# Designing a minibinder for a Nocardiopsis alba protein

The target is a nuclear transport factor 2 family protein from Nocardiopsis alba, possibly one domain of it, and the binder has 64 residues.

Target sequence: MVVRMNGETAASAVAGFISIWNERDPKARRAAGERVLAPNVVYVDPEISAEGLAAFDAYVDTWQRSFPGMNFHFKEVRAHHDLVHFEWGFGRPGGEVVAEGWDAMTLGDQGIARVYGFFA

Starting binder: MKATEDFFKKIARKYFSPDDAREFIALIDAGDVEGQIALLKKILAGSDNVVTRTLTRPMIAYLQ

Predicted structure:
């Protein structure tokens, strides 16, 4: 069954996705991923391609450990059909944004199915 | 931190020129933070690779 989109559903999906990147407790992060992402999720950005929850979680863990104290935020969520697009920023809370980009995601009946990230 | 240094070295080996990667890794091993920042700023200013530019900014911010 295809998830039908509205602005509240799209914003919730993005918030859930971004929360994974900001959750540093490994058990809580894994649980958030299981709740938000399809089991066979595919995540691609210019640095990596990750298939499945375990590969995605490992990449997030590496990123978090590499940049302690830095978090993602998002804005400008747009959606139509099962497609979601949003802008993201990265940096210390309350500090300067030091990386930016955009993601496109597809939503499926089991959660976020595909994520395609782009760096600014 | 060890994890941060391992990631920085991985990125340098993958995306920096061979000479810049060797220099950056040597600066990491020496604990020369000011040297790391200076080299990263030089790399950022000279790079036309989007991954390199996107990753060097948070590296600089982490070190500062």
């Amino acid at each position: 069954m295809v998830v039908r989109m509205n602005g509240e559903t799209a914003a919730s999906a993005v918030a859930g996705f971004i929360s994974i990147w900001n959750e540093r407790d490994p058990k809580a992060r894994r649980a958030a991923g299981e709740r938000v992402l399809a089991p066979n999720v595919v995540y691609v950005d210019p640095e990596i391609s990750a298939e499945g929850l375990a590969a995605f979680d490992a990449y997030v863990d590496t990123w978090q450990r590499s940049f302690p104290g830095m978090n993602f935020h998002f804005k400008e969520v747009r959606a139509h059909h099962d497609l979601v697009h949003f802008e993201w920023g990265f940096g210390r809370p309350g500090g300067e944004v030091v990386a930016e980009g955009w993601d496109a995601m597809t939503l499926g009946d089991q959660g976020i199915a595909r994520v395609y990230g782009f760096f600014a | 931190m060890k994890a941060t240094e391992d990631f920085f070295k991985k990125i340098a080996r993958k995306y920096f020129s061979p000479d810049d990667a060797r220099e950056f890794i040597a600066l990491i091993d020496a604990g020369d933070v000011e040297g790391q920042i200076a080299l990263l700023k030089k790399i950022l200013a000279g790079s036309d690779n989007v991954v390199t530019r996107t990753l060097t900014r948070p590296m600089i911010a982490y070190l500062q």

The target's site combines a helix bearing Trp63, Arg65 and Ser66, strands bearing Phe90, Val98 and Phe119, and loops bearing Pro46, Glu47, Phe67, Pro68 and Arg92. The binder meets it with helices 1 and 4.

Every structure and binding verdict here comes from computation, not measurement. Each mutant is compared with the parent sequence, the best design up to that point.

## 1. S47T

Q: What happens to affinity when S47T enters the binder?

A: Predicted affinity rises, and the edit is kept. Neither serine nor threonine at this loop position holds a steady contact with the target. Elsewhere, binder Arg53 gains a hydrogen bond to the backbone of target Ala120, so the benefit may be indirect.

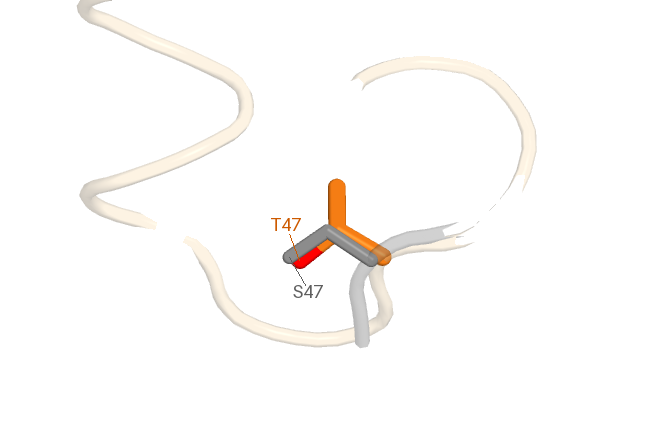
S47T is shown with no target residue near enough to draw; in close-ups, old side chains are gray, new ones orange and target residues blue. Only one of the repeated predictions is pictured each time, with dashes for its possible hydrogen bonds; the text counts only contacts that most of the models share.

## 2. R53E and A61V

Q: In short, what is the expected effect of R53E with A61V?

A: They are expected to diminish binding greatly, and both are dropped. In the parent's helix 4, Arg53 hydrogen-bonds to the backbone of target Ala120, while Ala61 rests on target Val98 and bonds through its backbone to target Arg92. The mutant cannot be placed reliably. Charge reversal, added bulk or both could be responsible.

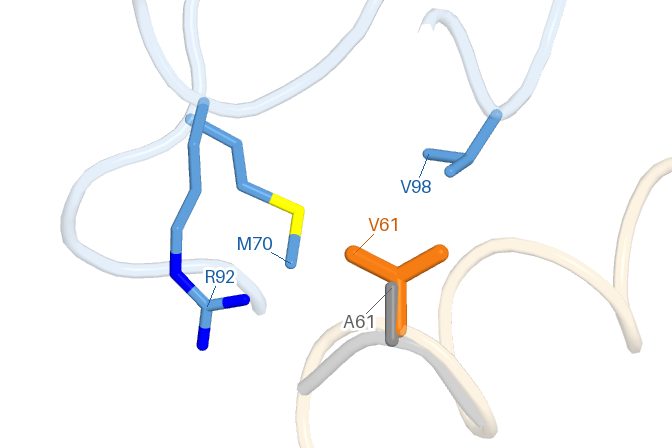
A61V is laid onto the parent's pose beside target Met70, Arg92 and Val98.

## 3. F8L and Y62E

Q: Is the binder worse than the parent sequence after F8L and Y62E?

A: Yes, it is predicted to bind worse, so the parent stays. In helix 1, binder Phe8 lies against target Phe67, a contact leucine does not keep. In helix 4, Glu62 retains the tyrosine's contact with target Pro68 and adds Phe67. Binder Ala3, Thr4 and Phe7 also lose contacts, suggesting that the start of helix 1 loosens.

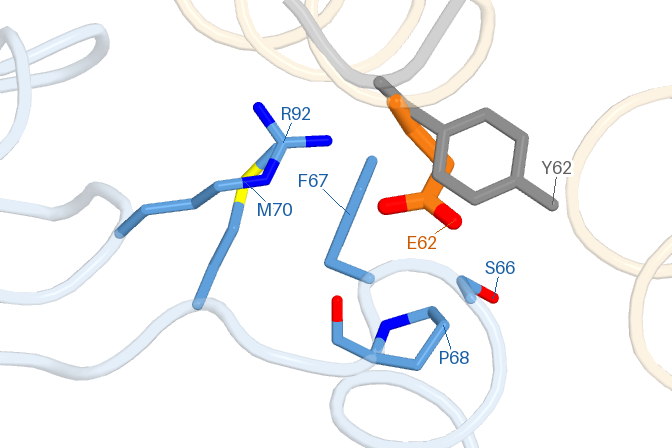
Y62E appears with target Ser66, Phe67, Pro68, Met70 and Arg92.

## 4. V50A and Y62E

Q: Are V50A and Y62E likely to strengthen binding?

A: No, they are predicted to be about neutral, and neither is kept. Shortening Val50 in binder helix 4 reduces its packing on target Phe119 to a graze. Glu62 again meets target Phe67 and Pro68, this time adding a salt bridge to Arg92. The comparison casts suspicion on F8L in the previous mutant, without isolating it.

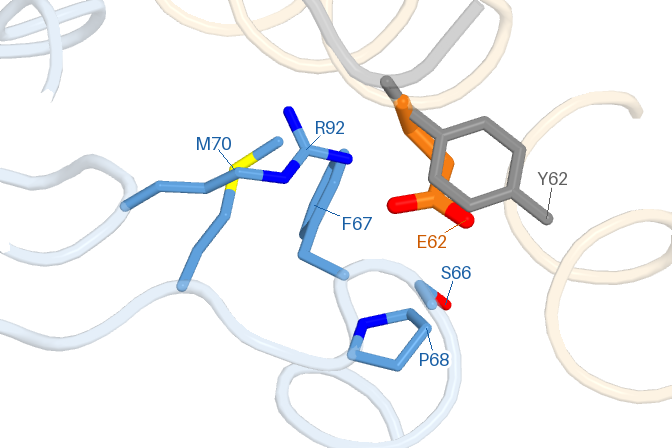
Y62E is drawn among target Ser66, Phe67, Pro68, Met70 and Arg92.

## 5. F8W and P58V

Q: What happens to affinity when F8W and P58V are introduced?

A: Modelled affinity rises, and both edits carry forward. Binder Trp8 preserves the contact with target Phe67 and adds a hydrogen bond to the backbone of Ser66, which phenylalanine's ring cannot donate. Binder Val58 still sits on target Phe67 and Phe90, though it loses proline's contact with Val98. Removing a proline may also steady helix 4, but the credit belongs to the pair.

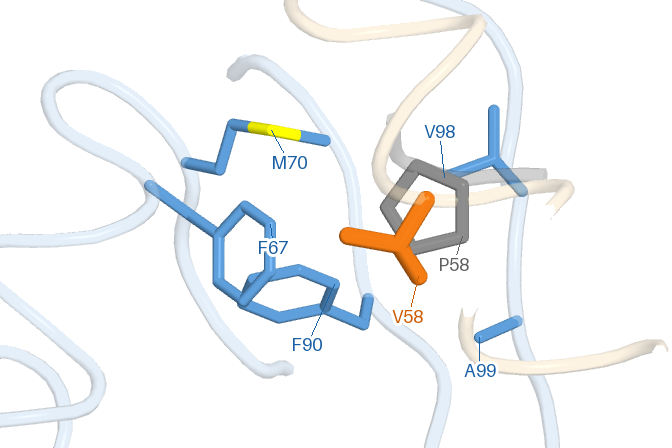
P58V is shown against target Phe67, Met70, Phe90, Val98 and Ala99.

## 6. K42S

Q: Briefly, what should we expect from K42S?

A: It is expected to have little effect, and it is not adopted. Position 42 lies in binder helix 3, where neither lysine nor serine makes lasting contact with the target.

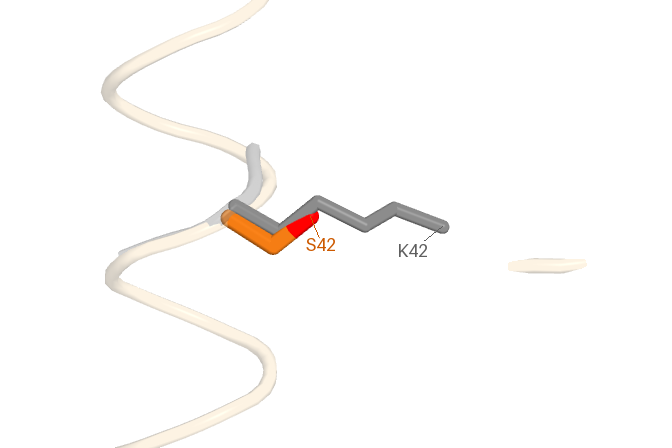
K42S is shown with no target residue close enough to draw.

## 7. Y15I

Q: Does Y15I leave a worse binder than the parent sequence?

A: Yes, it is predicted to bind far worse, and Tyr15 stays. This helix 1 tyrosine only brushes target Pro46 and Glu47, yet the isoleucine mutant has no dependable pose. Such light contacts do not explain the loss; the ring may help support the binder's own shape.

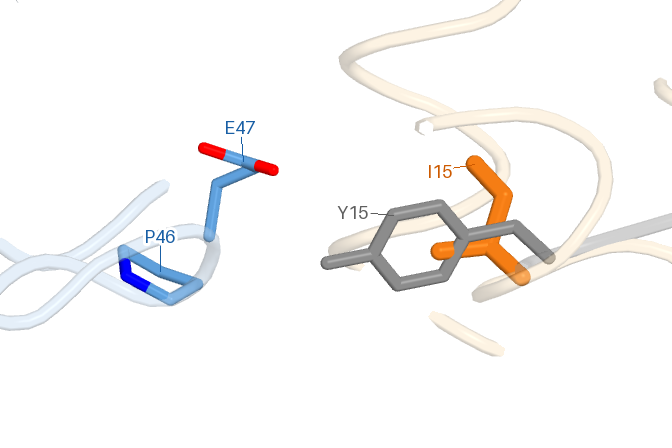
Y15I appears beside target Pro46 and Glu47.

## 8. A61I

Q: Is A61I likely to strengthen binding?

A: No, it is predicted to weaken it severely, and it is discarded. Binder Ala61 sits against target Val98, its backbone hydrogen-bonded to Arg92. With isoleucine, as in the earlier mutant containing valine, no trustworthy complex emerges. This edit comes alone, making a stronger case that the position lacks room for a branched side chain.

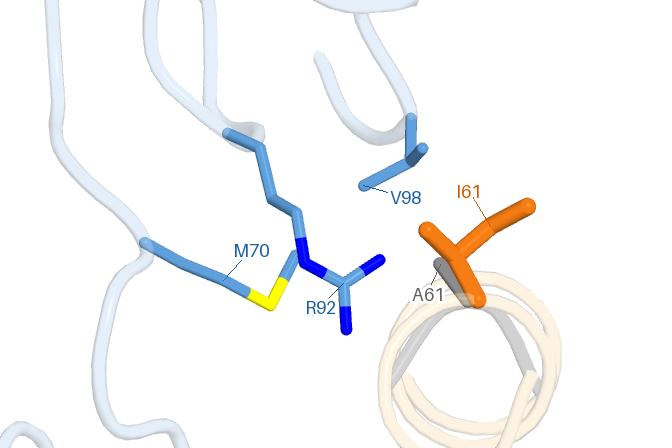
A61I is drawn with target Met70, Arg92 and Val98.

## 9. L55K

Q: What happens to affinity when L55K is introduced?

A: Predicted affinity rises sharply, and the mutant becomes the parent sequence. Leu55, in binder helix 4, packs against target Trp63, whereas lysine forms a salt bridge with target Glu47. Binder Lys14 gives up its own bridge to that glutamate. The inference is that position 55, along the largely hydrophobic contact face, is a better place from which to pair with this charge.

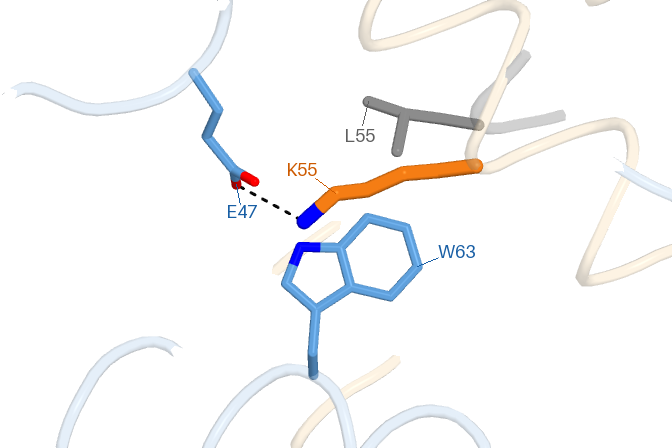
L55K is shown with target Glu47 and Trp63.

## 10. I11V and Y15E

Q: What is expected of I11V with Y15E?

A: They are expected to diminish binding, and both are dropped. In binder helix 1, isoleucine and valine at position 11 each barely reach the target around Ser66. Tyr15, which now packs against and hydrogen-bonds to target Glu47, gives way to a negative charge beside that same acid. Repulsion is a plausible cause, as is losing the ring, though I11V may contribute.

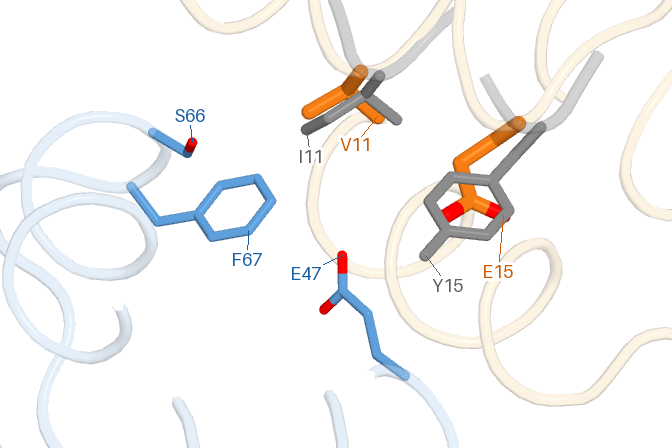
Y15E and I11V appear with target Glu47, Ser66 and Phe67.

## 11. T54I

Q: Is the binder worse after T54I?

A: No, it is predicted to bind about the same, so the parent stands. Thr54 in binder helix 4 touches target Phe119, and isoleucine extends to Trp63, Trp88 and Ala99 as well. However, binder Val50 loses target Phe119 and binder Val58 loses target Val98. The new hydrophobic contacts may simply trade against those of their neighbours.

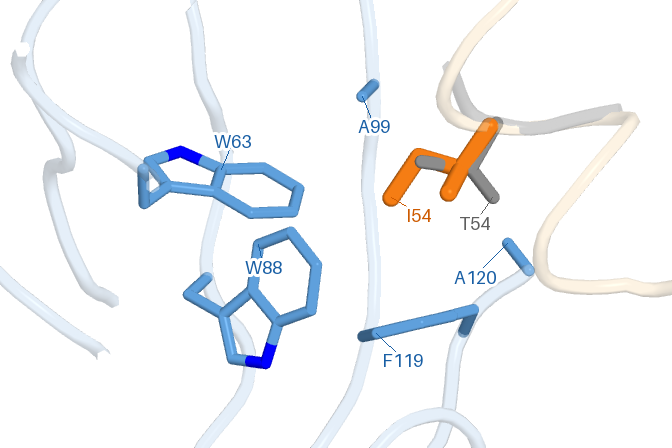
T54I is drawn among target Trp63, Trp88, Ala99, Phe119 and Ala120.

## 12. V51Y

Q: Is V51Y likely to strengthen binding?

A: No, the prediction is much weaker binding, and valine stays. Val51 in binder helix 4 nestles against target Pro46, Glu47 and Phe119. Tyrosine loses Glu47, while binder Val50 leaves Phe119 and binder Tyr62 loses its hydrogen bond to the backbone of target Pro68. A ring too large for this spot may be displacing the helix.

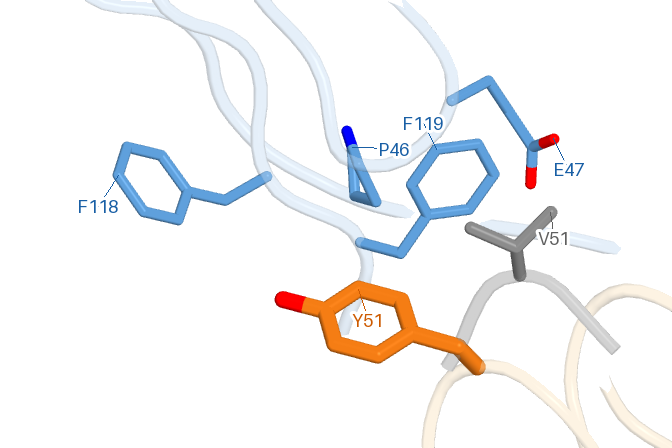
V51Y is shown beside target Pro46, Glu47, Phe118 and Phe119.

## 13. F7E and Y62W

Q: What happens to affinity when F7E and Y62W are introduced?

A: Computed affinity rises, and both edits are kept. Binder Phe7 lies along target Thr62, Arg65 and Ser66; glutamate gives up Thr62 but forms a salt bridge with Arg65. Binder Trp62 matches tyrosine's packing on target Phe67, Pro68 and Met70, along with its hydrogen bonds to Pro68 and Arg92. The new charge pair is an appealing explanation, although binder Lys10 now also sits near Arg65 and neither edit is tested alone.

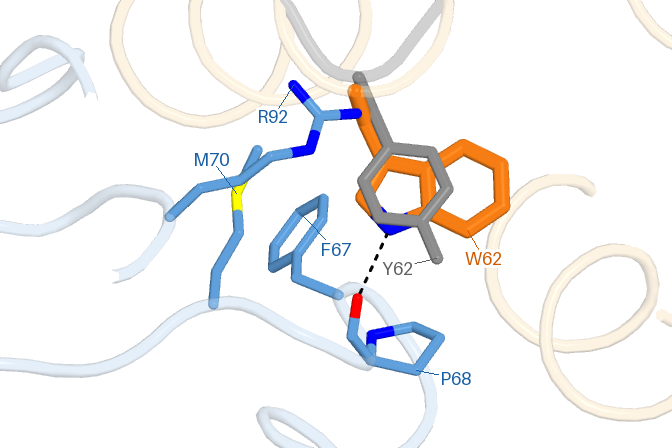
Y62W appears with target Phe67, Pro68, Met70 and Arg92.

## 14. E5Q and W62F

Q: What is the short forecast for E5Q with W62F?

A: Little change in binding is expected, and neither edit is kept. Position 5 in binder helix 1 has no steady target partner before or after. Phenylalanine at binder position 62 loses target Phe67 and the hydrogen bond to Pro68's backbone, but still covers Pro68 and Met70. That hydrogen bond therefore seems dispensable here.

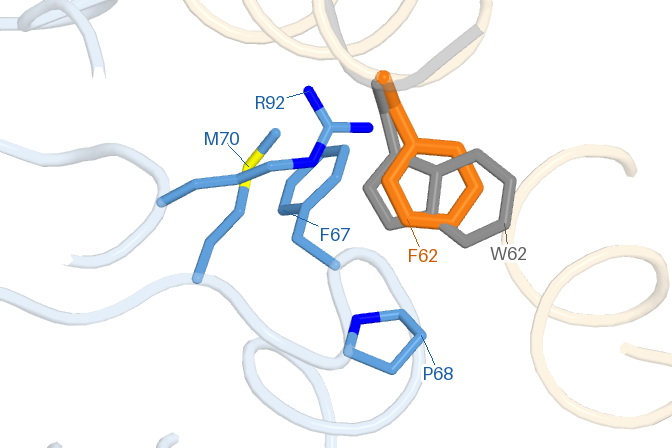
W62F is drawn with target Phe67, Pro68, Met70 and Arg92.

## 15. I11F

Q: Does I11F make the binder worse than the parent sequence?

A: No, modelled binding is about the same, and isoleucine remains. Binder Ile11 skims target Ser66, and phenylalanine skims Glu47 instead. Binder Tyr15 loses its contacts with Glu47 while small contacts appear elsewhere, so Tyr15's value may extend beyond touching the target.

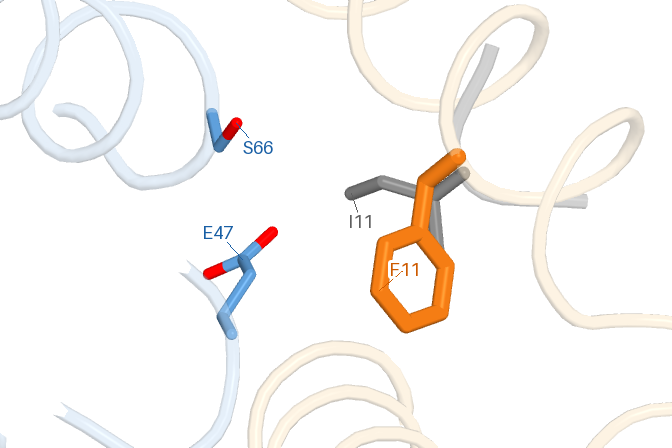
I11F is shown near target Glu47 and Ser66.

## 16. T54S and K55R

Q: Are T54S and K55R likely to strengthen binding?

A: No, they are predicted to weaken it, and both are dropped. Binder Ser54 still touches target Phe119. Arginine keeps Lys55's salt bridge to target Glu47 and its present contact with Trp63, and adds Phe67. Binder Val58 loses target Met70, but the contacts offer no clear explanation, and neither edit can be blamed alone.

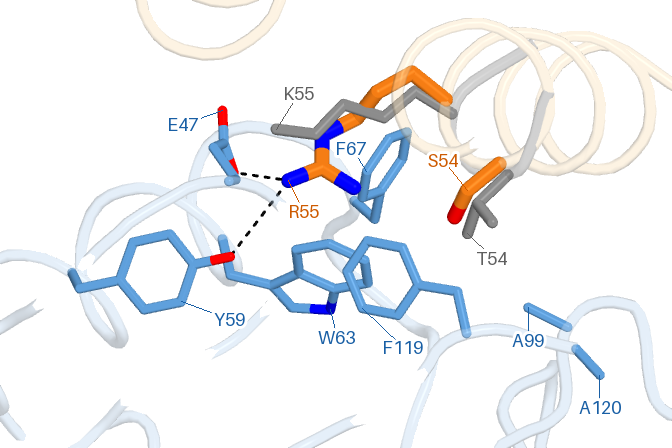
K55R and T54S appear with target Glu47, Tyr59, Trp63, Phe67, Ala99, Phe119 and Ala120.

## What this target wants

The best design is mutant 13, carrying F7E, F8W, S47T, L55K, P58V and Y62W. It is predicted to bind far better than the start, with a confidently modelled interface.

Final binder: MKATEDEWKKIARKYFSPDDAREFIALIDAGDVEGQIALLKKILAGTDNVVTRTKTRVMIAWLQ

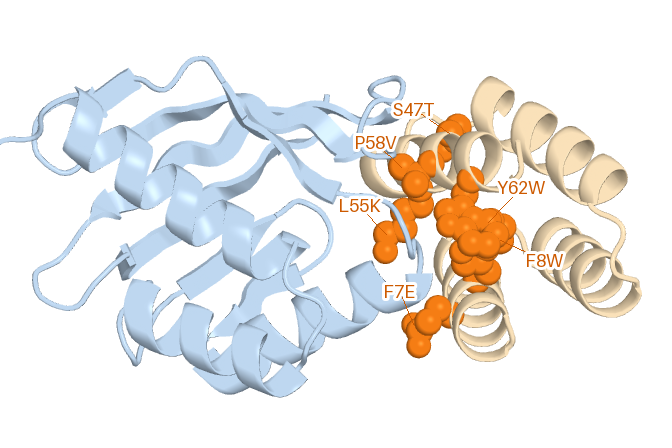
The final complex shows the target in pale blue and the binder in pale orange, with side chains that differ from the start as orange spheres.

The predictions favor compact side chains along binder helix 4: Val50, Val51 and Thr54 around target Phe119, Val58 against target Phe67 and Phe90, and Ala61 beside target Val98. The best design also has aromatic rings at binder positions 8 and 62, around the target's Phe67 and Pro68, although position 62 tolerates some variety.

They also favor complementary charges, most clearly binder Lys55 against target Glu47 and, less certainly, binder Glu7 against target Arg65. Binder Tyr15, Thr47 and Arg53 are worth retaining, though their roles are less clear.

The predictions argue against enlarging binder Ala61, putting a bulky ring at position 51, or replacing Tyr15, whether with a branched hydrophobe or an acid. Extra contacts alone bring no predicted gain when neighbouring residues lose theirs.